Engineer: This site on a VOC domain-containing protein offers proline and aromatic rings, leucines and exposed backbone. How does a minibinder cover the greasy parts while satisfying the polar ones?

The target is: MNLNQITVAVTDVPRAIRFYQQLGLQLIVESLPDYARFCCPDGQASFSLSRAEQVPASQTLIYFECAELDQTVARLQAQGIEFSMLPTDQPWLWREAYLQDPDGNPLCLYHAGENRLNPPWRLN

The starting binder is: GLPGVRIIGEYRDKKGRFVFLVNVAARLAKKHLKDFERIANELKKDGYEVKAMESYFGEYFIRVVAPNEKEFEKAKKRFDKLVDELAKKIQ

Backbone model:
Amino acid sequence: MNLNQITVAVTDVPRAIRFYQQLGLQLIVESLPDYARFCCPDGQASFSLSRAEQVPASQTLIYFECAELDQTVARLQAQGIEFSMLPTDQPWLWREAYLQDPDGNPLCLYHAGENRLNPPWRLN
Amino acid sequence: GLPGVRIIGEYRDKKGRFVFLVNVAARLAKKHLKDFERIANELKKDGYEVKAMESYFGEYFIRVVAPNEKEFEKAKKRFDKLVDELAKKIQ
Repeated sequence: MNLNQITVAVTDVPRAIRFYQQLGLQLIVESLPDYARFCCPDGQASFSLSRAEQVPASQTLIYFECAELDQTVARLQAQGIEFSMLPTDQPWLWREAYLQDPDGNPLCLYHAGENRLNPPWRLN
Repeated sequence: GLPGVRIIGEYRDKKGRFVFLVNVAARLAKKHLKDFERIANELKKDGYEVKAMESYFGEYFIRVVAPNEKEFEKAKKRFDKLVDELAKKIQ
């Protein structure tokens, strides 16, 4: 099996479309006001928005890999997107930045290279 | 030892240096963050390269780099001793 699609709840689908297009996702399906789907142009994954009246706090962190993390974050900051953590090298050998979408869904932009699947402590 | 504190990796970095990576469970790190920060700082004072950070979920990670195997074994023993001292304080 392959994990390649995530759907998040948002209260305002058009607003969330603008945000995820700023992040670099490409809109491929739209059924306003209830639904949108994007592809992630640097890979094979898709990502969807589903309208909800309320978006409860999530304990799930959604990660988007960036080939040029620092450059991407700098561009997004210049466009007015706020980050709760700017790009930082982590002890687990990933470089990460944290932000939220307009509904408070937590997101991580990151770069890990070979350390995504093959960290030095990989089992097997 | 202290339940919730683990060495989750021992490896050689790109420069051939000896590294261990510690994970502290979020439930323990949230209660005792300053104590684990102090442990990381003690290892820095002993001369090891140390990178320590909270994860998004509140875990605490400590990565310790030693220049050779002898110093690596010393660093691990020092870390274990500091953790044992903390365990006695919080029991």

Analyst: The structures and outcomes here are computed, so treat them as plausible predictions that no measurement has confirmed. Each candidate is compared with the baseline, the best design so far.

Engineer: What does arginine in place of Phe61, on the binder's fourth strand, do?

Analyst: It is about level by the score and is not kept. Both side chains lie against the target's Pro91 and Trp92, so arginine's long stem may substitute for the ring.

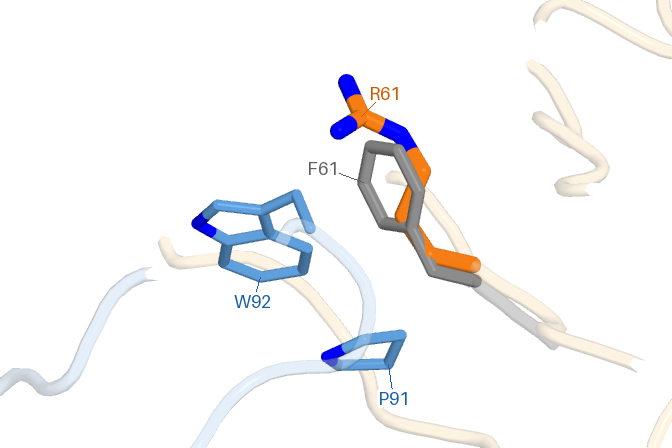
Arginine (orange) in place of Phe61 (gray), with target Pro91 and Trp92 (blue). Each close-up shows one of several predicted models, with close polar atoms joined by dashes; the discussion ignores those that don't recur across predictions.

Engineer: And tryptophan in place of Leu21, on the second strand?

Analyst: The modelled interaction gets much weaker. Leucine fits against target Pro91 and Trp121, whereas tryptophan leaves no reliable placement for the binder, perhaps through crowding.

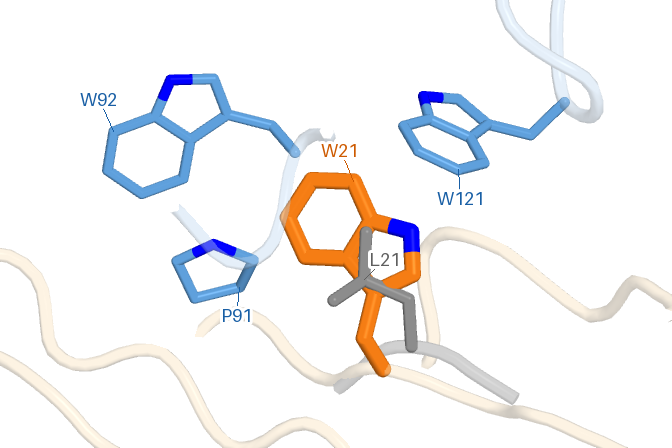
Tryptophan in place of Leu21, with target Pro91, Trp92 and Trp121.

Engineer: On the first strand, methionine in place of Ile8 with threonine in place of Tyr11?

Analyst: That candidate is inferior by the score. Position 8 only grazes target Trp121 either way. Position 11 keeps target Pro120 but loses Trp121, and binder Lys51 slips off target Pro91. The missing ring may matter, though neither edit is isolated.

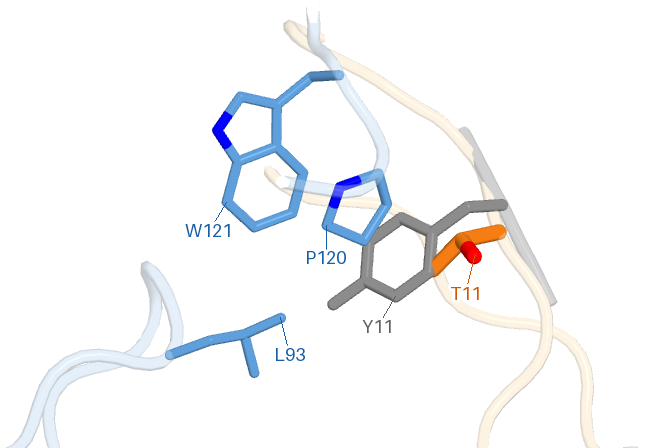
Threonine in place of Tyr11, with target Leu93, Pro120 and Trp121.

Engineer: What about isoleucine in place of Tyr56, in a binder loop?

Analyst: By the score, it is far inferior. Tyrosine spans target Leu61, Tyr98 and Pro106, probably beyond a shorter, branched side chain's reach. The new complex is uncertain.

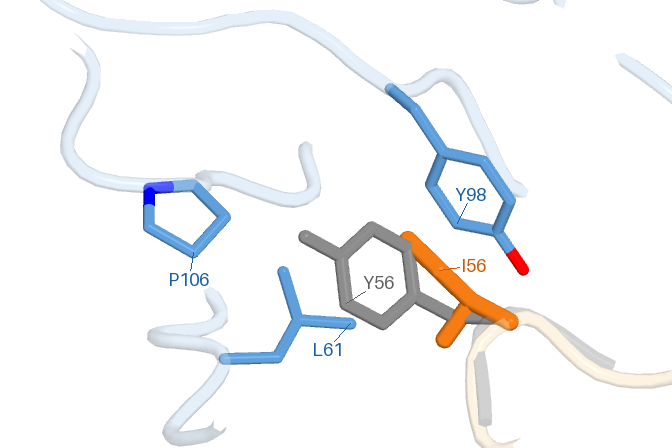
Isoleucine in place of Tyr56, with target Leu61, Tyr98 and Pro106.

Engineer: Tyrosine in place of Arg63, on the fourth strand?

Analyst: The modelled interaction weakens. Tyrosine still touches target Pro91 but lacks arginine's hydrogen bond to its backbone, a likely cost. Binder Lys51 also stops resting on that proline.

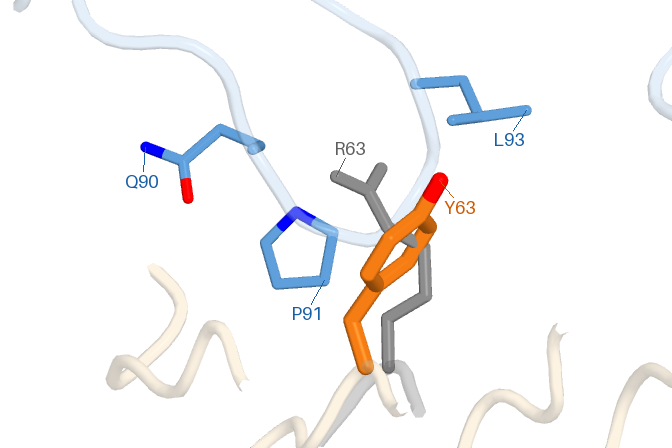
Tyrosine in place of Arg63, with target Gln90, Pro91 and Leu93.

Engineer: Glutamine in place of Ala52, on the third strand?

Analyst: This edit is inferior by the score. Alanine hardly reaches target Pro91 and the glutamine version has no dependable arrangement, so contacts do not explain the result.

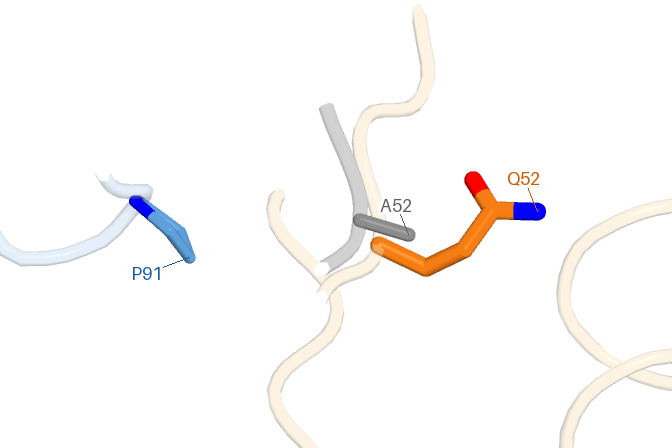
Glutamine in place of Ala52, with target Pro91.

Engineer: How about aspartate in place of Leu21 plus proline in place of Phe61?

Analyst: The modelled interaction becomes far weaker, with no convincing complex. The original pair covers target Pro91, Trp92 and Trp121. Burying a charge or putting proline in a strand could each be responsible.

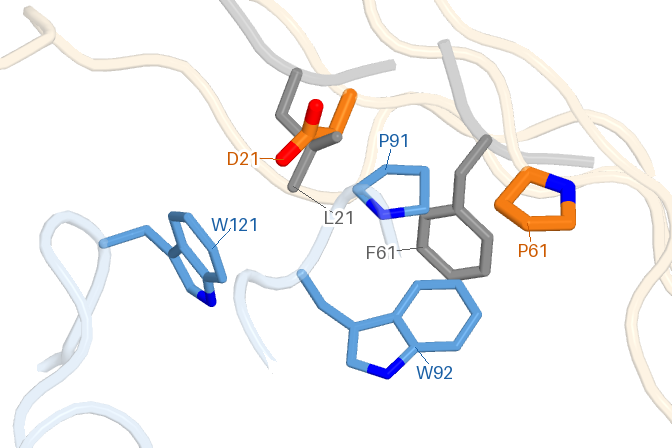
Aspartate in place of Leu21 and proline in place of Phe61, with target Pro91, Trp92 and Trp121.

Engineer: Lysine in place of Met53, on the third strand?

Analyst: The score is essentially unchanged, and the baseline stays. Lysine retains methionine's contact with target Pro91 but not Gln90, while binder Lys51 loses its packing on Pro91. Those lost contacts seem dispensable here.

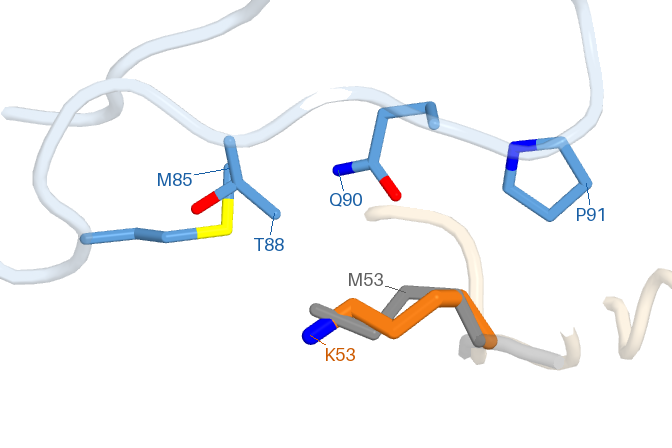
Lysine in place of Met53, with target Met85, Thr88, Gln90 and Pro91.

Engineer: Isoleucine in place of Ala52, together with valine in place of Tyr56?

Analyst: The pair is far inferior by the score, and the binder's position is unresolved. Valine probably cannot cover target Leu61, Tyr98 and Pro106 as tyrosine does, though bulk at binder position 52 may also hurt.

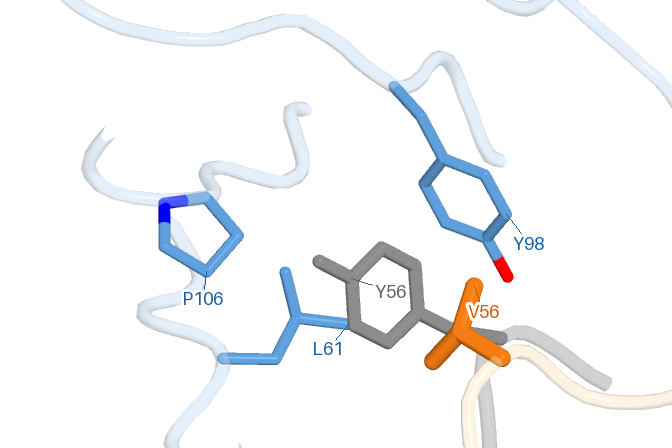
Valine in place of Tyr56, with target Leu61, Tyr98 and Pro106.

Engineer: What happens with glutamate in place of Tyr11?

Analyst: A much weaker modelled interaction results, without a trustworthy geometry. Tyrosine rests on target Pro120 and Trp121, whose rings presumably offer a carboxylate little compensation for shedding water.

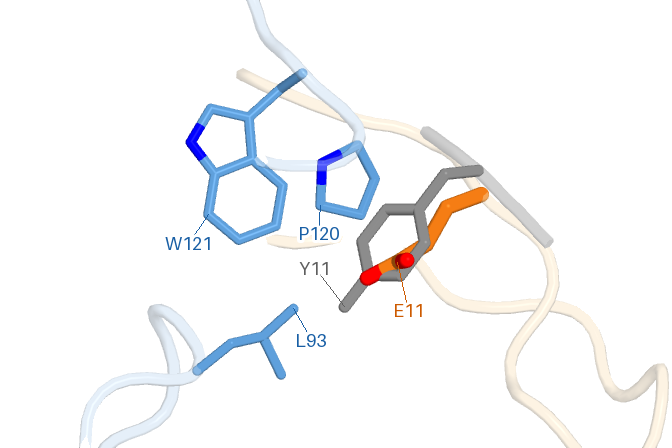
Glutamate in place of Tyr11, with target Leu93, Pro120 and Trp121.

Engineer: And tyrosine in place of Phe61?

Analyst: It roughly ties by the score, so phenylalanine stays. Either ring meets target Pro91 and Trp92, and the hydroxyl apparently adds little. Binder Lys51 loses its packing against Pro91.

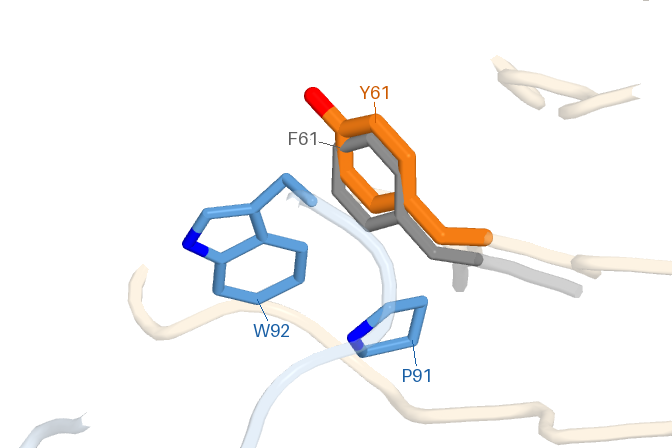
Tyrosine in place of Phe61, with target Pro91 and Trp92.

Engineer: Tryptophan in place of Tyr11?

Analyst: The modelled interaction gets stronger, and this becomes the baseline. Tryptophan keeps target Pro120 and Trp121 and also reaches Leu93, while binder Arg63 gains a hydrogen bond to the backbone of target Gln90. The broader ring plausibly covers this nonpolar patch more fully.

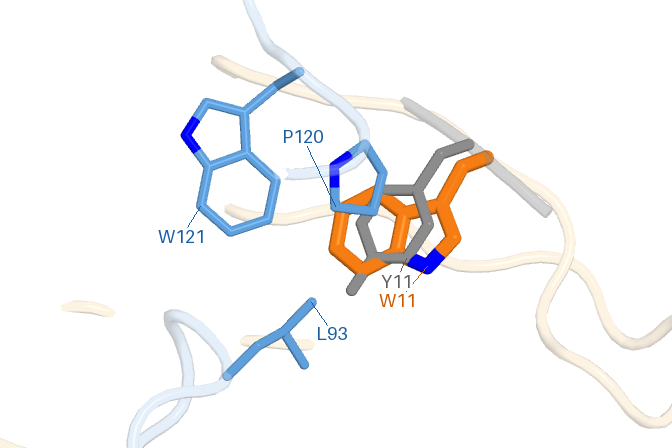
Tryptophan in place of Tyr11, with target Leu93, Pro120 and Trp121.

Engineer: On the third strand, serine in place of Glu54 and asparagine in place of Ser55?

Analyst: Together they are superior by the score, and both carry forward. Position 54 still skims target Trp92 and position 55 still leans on it, so the contacts neither explain the gain nor single out an edit.

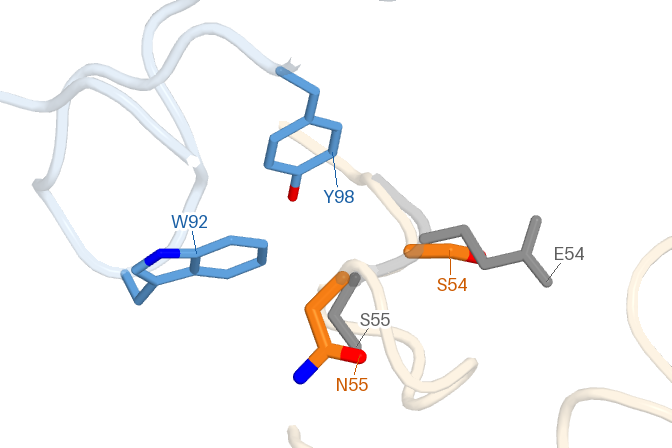
Serine in place of Glu54 and asparagine in place of Ser55, with target Trp92 and Tyr98.

Engineer: Tryptophan in place of Gly9, on the first strand, with isoleucine in place of Trp11?

Analyst: The modelled interaction weakens sharply, and no clear docking emerges. Glycine only brushes target Trp121, while the binder's Trp11 covers it and Pro120. Added bulk at 9, the lost ring at 11, or both could be at fault.

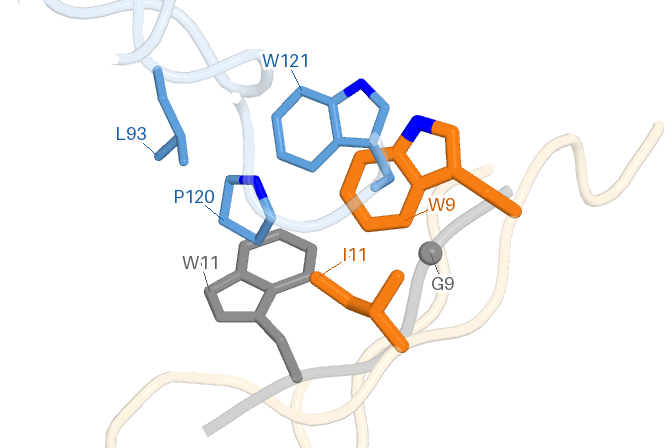
Tryptophan in place of Gly9 and isoleucine in place of Trp11, with target Leu93, Pro120 and Trp121.

Engineer: What about alanine in place of Met53?

Analyst: It is superior by the score and joins the baseline. Methionine by now contacts only target Pro91, and alanine does too. A methyl group may suffice, with less flexibility to lose, but the contacts leave the cause open.

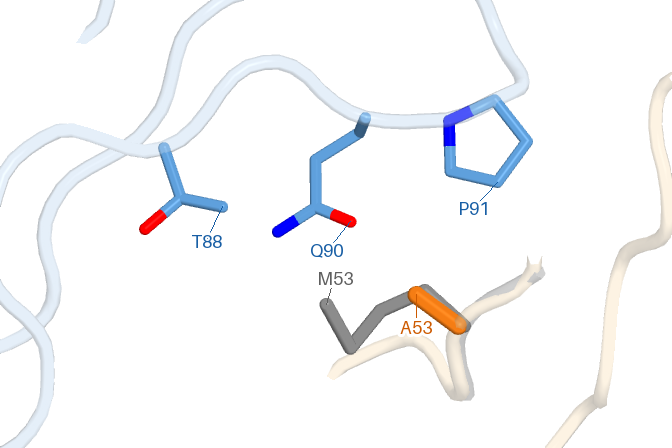
Alanine in place of Met53, with target Thr88, Gln90 and Pro91.

Engineer: Asparagine in place of Leu21, with aspartate in place of Lys51 on the third strand?

Analyst: That combination is far inferior by the score. Asparagine trades leucine's packing on target Pro91 and Trp121 for a hydrogen bond to the Pro91 backbone, while position 51 still touches that proline. Binder Arg63 loses its bonds to target Gln90 and Pro91 and its contact with Leu93. The new bond seems poor compensation, though either edit could drive the loss.

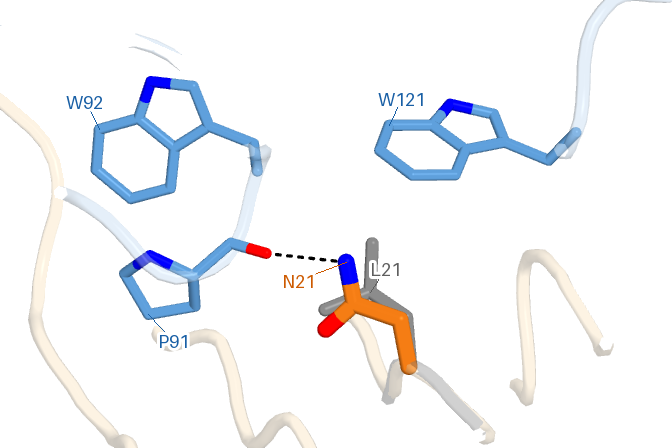
Asparagine in place of Leu21, with target Pro91, Trp92 and Trp121.

Engineer: Glutamine in place of Trp11 and leucine in place of Phe61?

Analyst: The modelled interaction is much weaker. Glutamine holds target Pro120 but gives up Trp121, which binder Arg63 now touches. Leucine preserves the contacts with target Pro91 and Trp92, making position 11 the likelier, though unproven, cause.

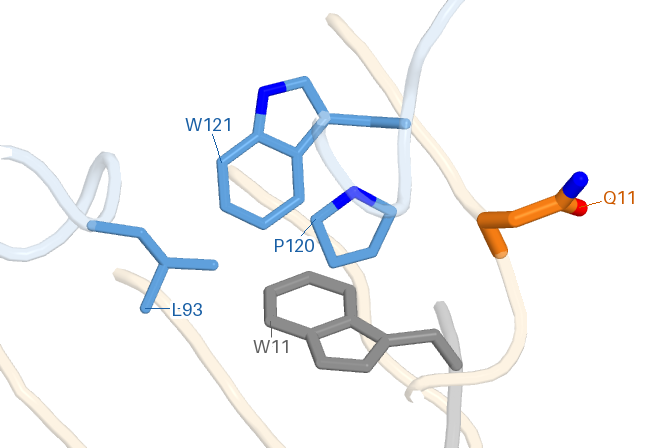
Glutamine in place of Trp11, with target Leu93, Pro120 and Trp121.

Engineer: Which design comes out best overall?

Analyst: The one with tryptophan in place of Tyr11, alanine in place of Met53, serine in place of Glu54 and asparagine in place of Ser55. It is far superior to the start by the score, with a confidently predicted interface.

Its sequence is: GLPGVRIIGEWRDKKGRFVFLVNVAARLAKKHLKDFERIANELKKDGYEVKAASNYFGEYFIRVVAPNEKEFEKAKKRFDKLVDELAKKIQ

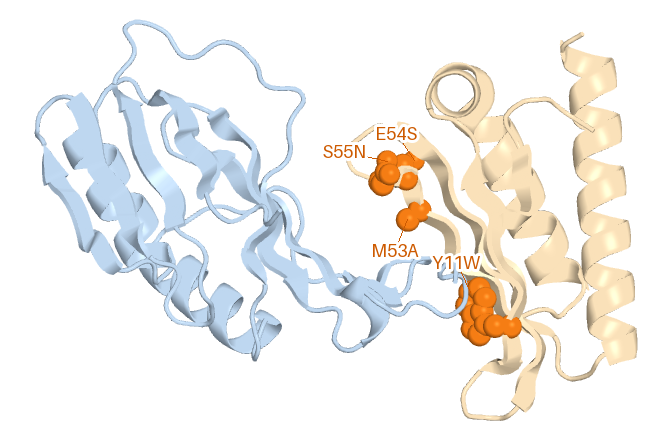
The final complex, with the target pale blue, the binder pale orange and side chains differing from the start as orange spheres.

Engineer: So what does this target want from a binder?

Analyst: The predictions favor nonpolar cover for its rings: binder Trp11 on target Pro120 and Trp121, binder Leu21 on target Pro91 and Trp121, and binder Tyr56 across target Leu61, Tyr98 and Pro106, with binder Phe57 alongside. They also favor binder Arg63 donating hydrogen bonds to the target backbone at Gln90 and Pro91.

Elsewhere on the binder, they prefer alanine at 53 and the Ser54 and Asn55 pair, while position 61 accepts phenylalanine, tyrosine or arginine. They argue against smaller or charged replacements at 11, tryptophan at 21, short branched side chains at 56, tyrosine at 63 and enlarging Ala52. Polar residues at 21 and proline at 61 also look unfavorable, though only on the evidence of combined edits.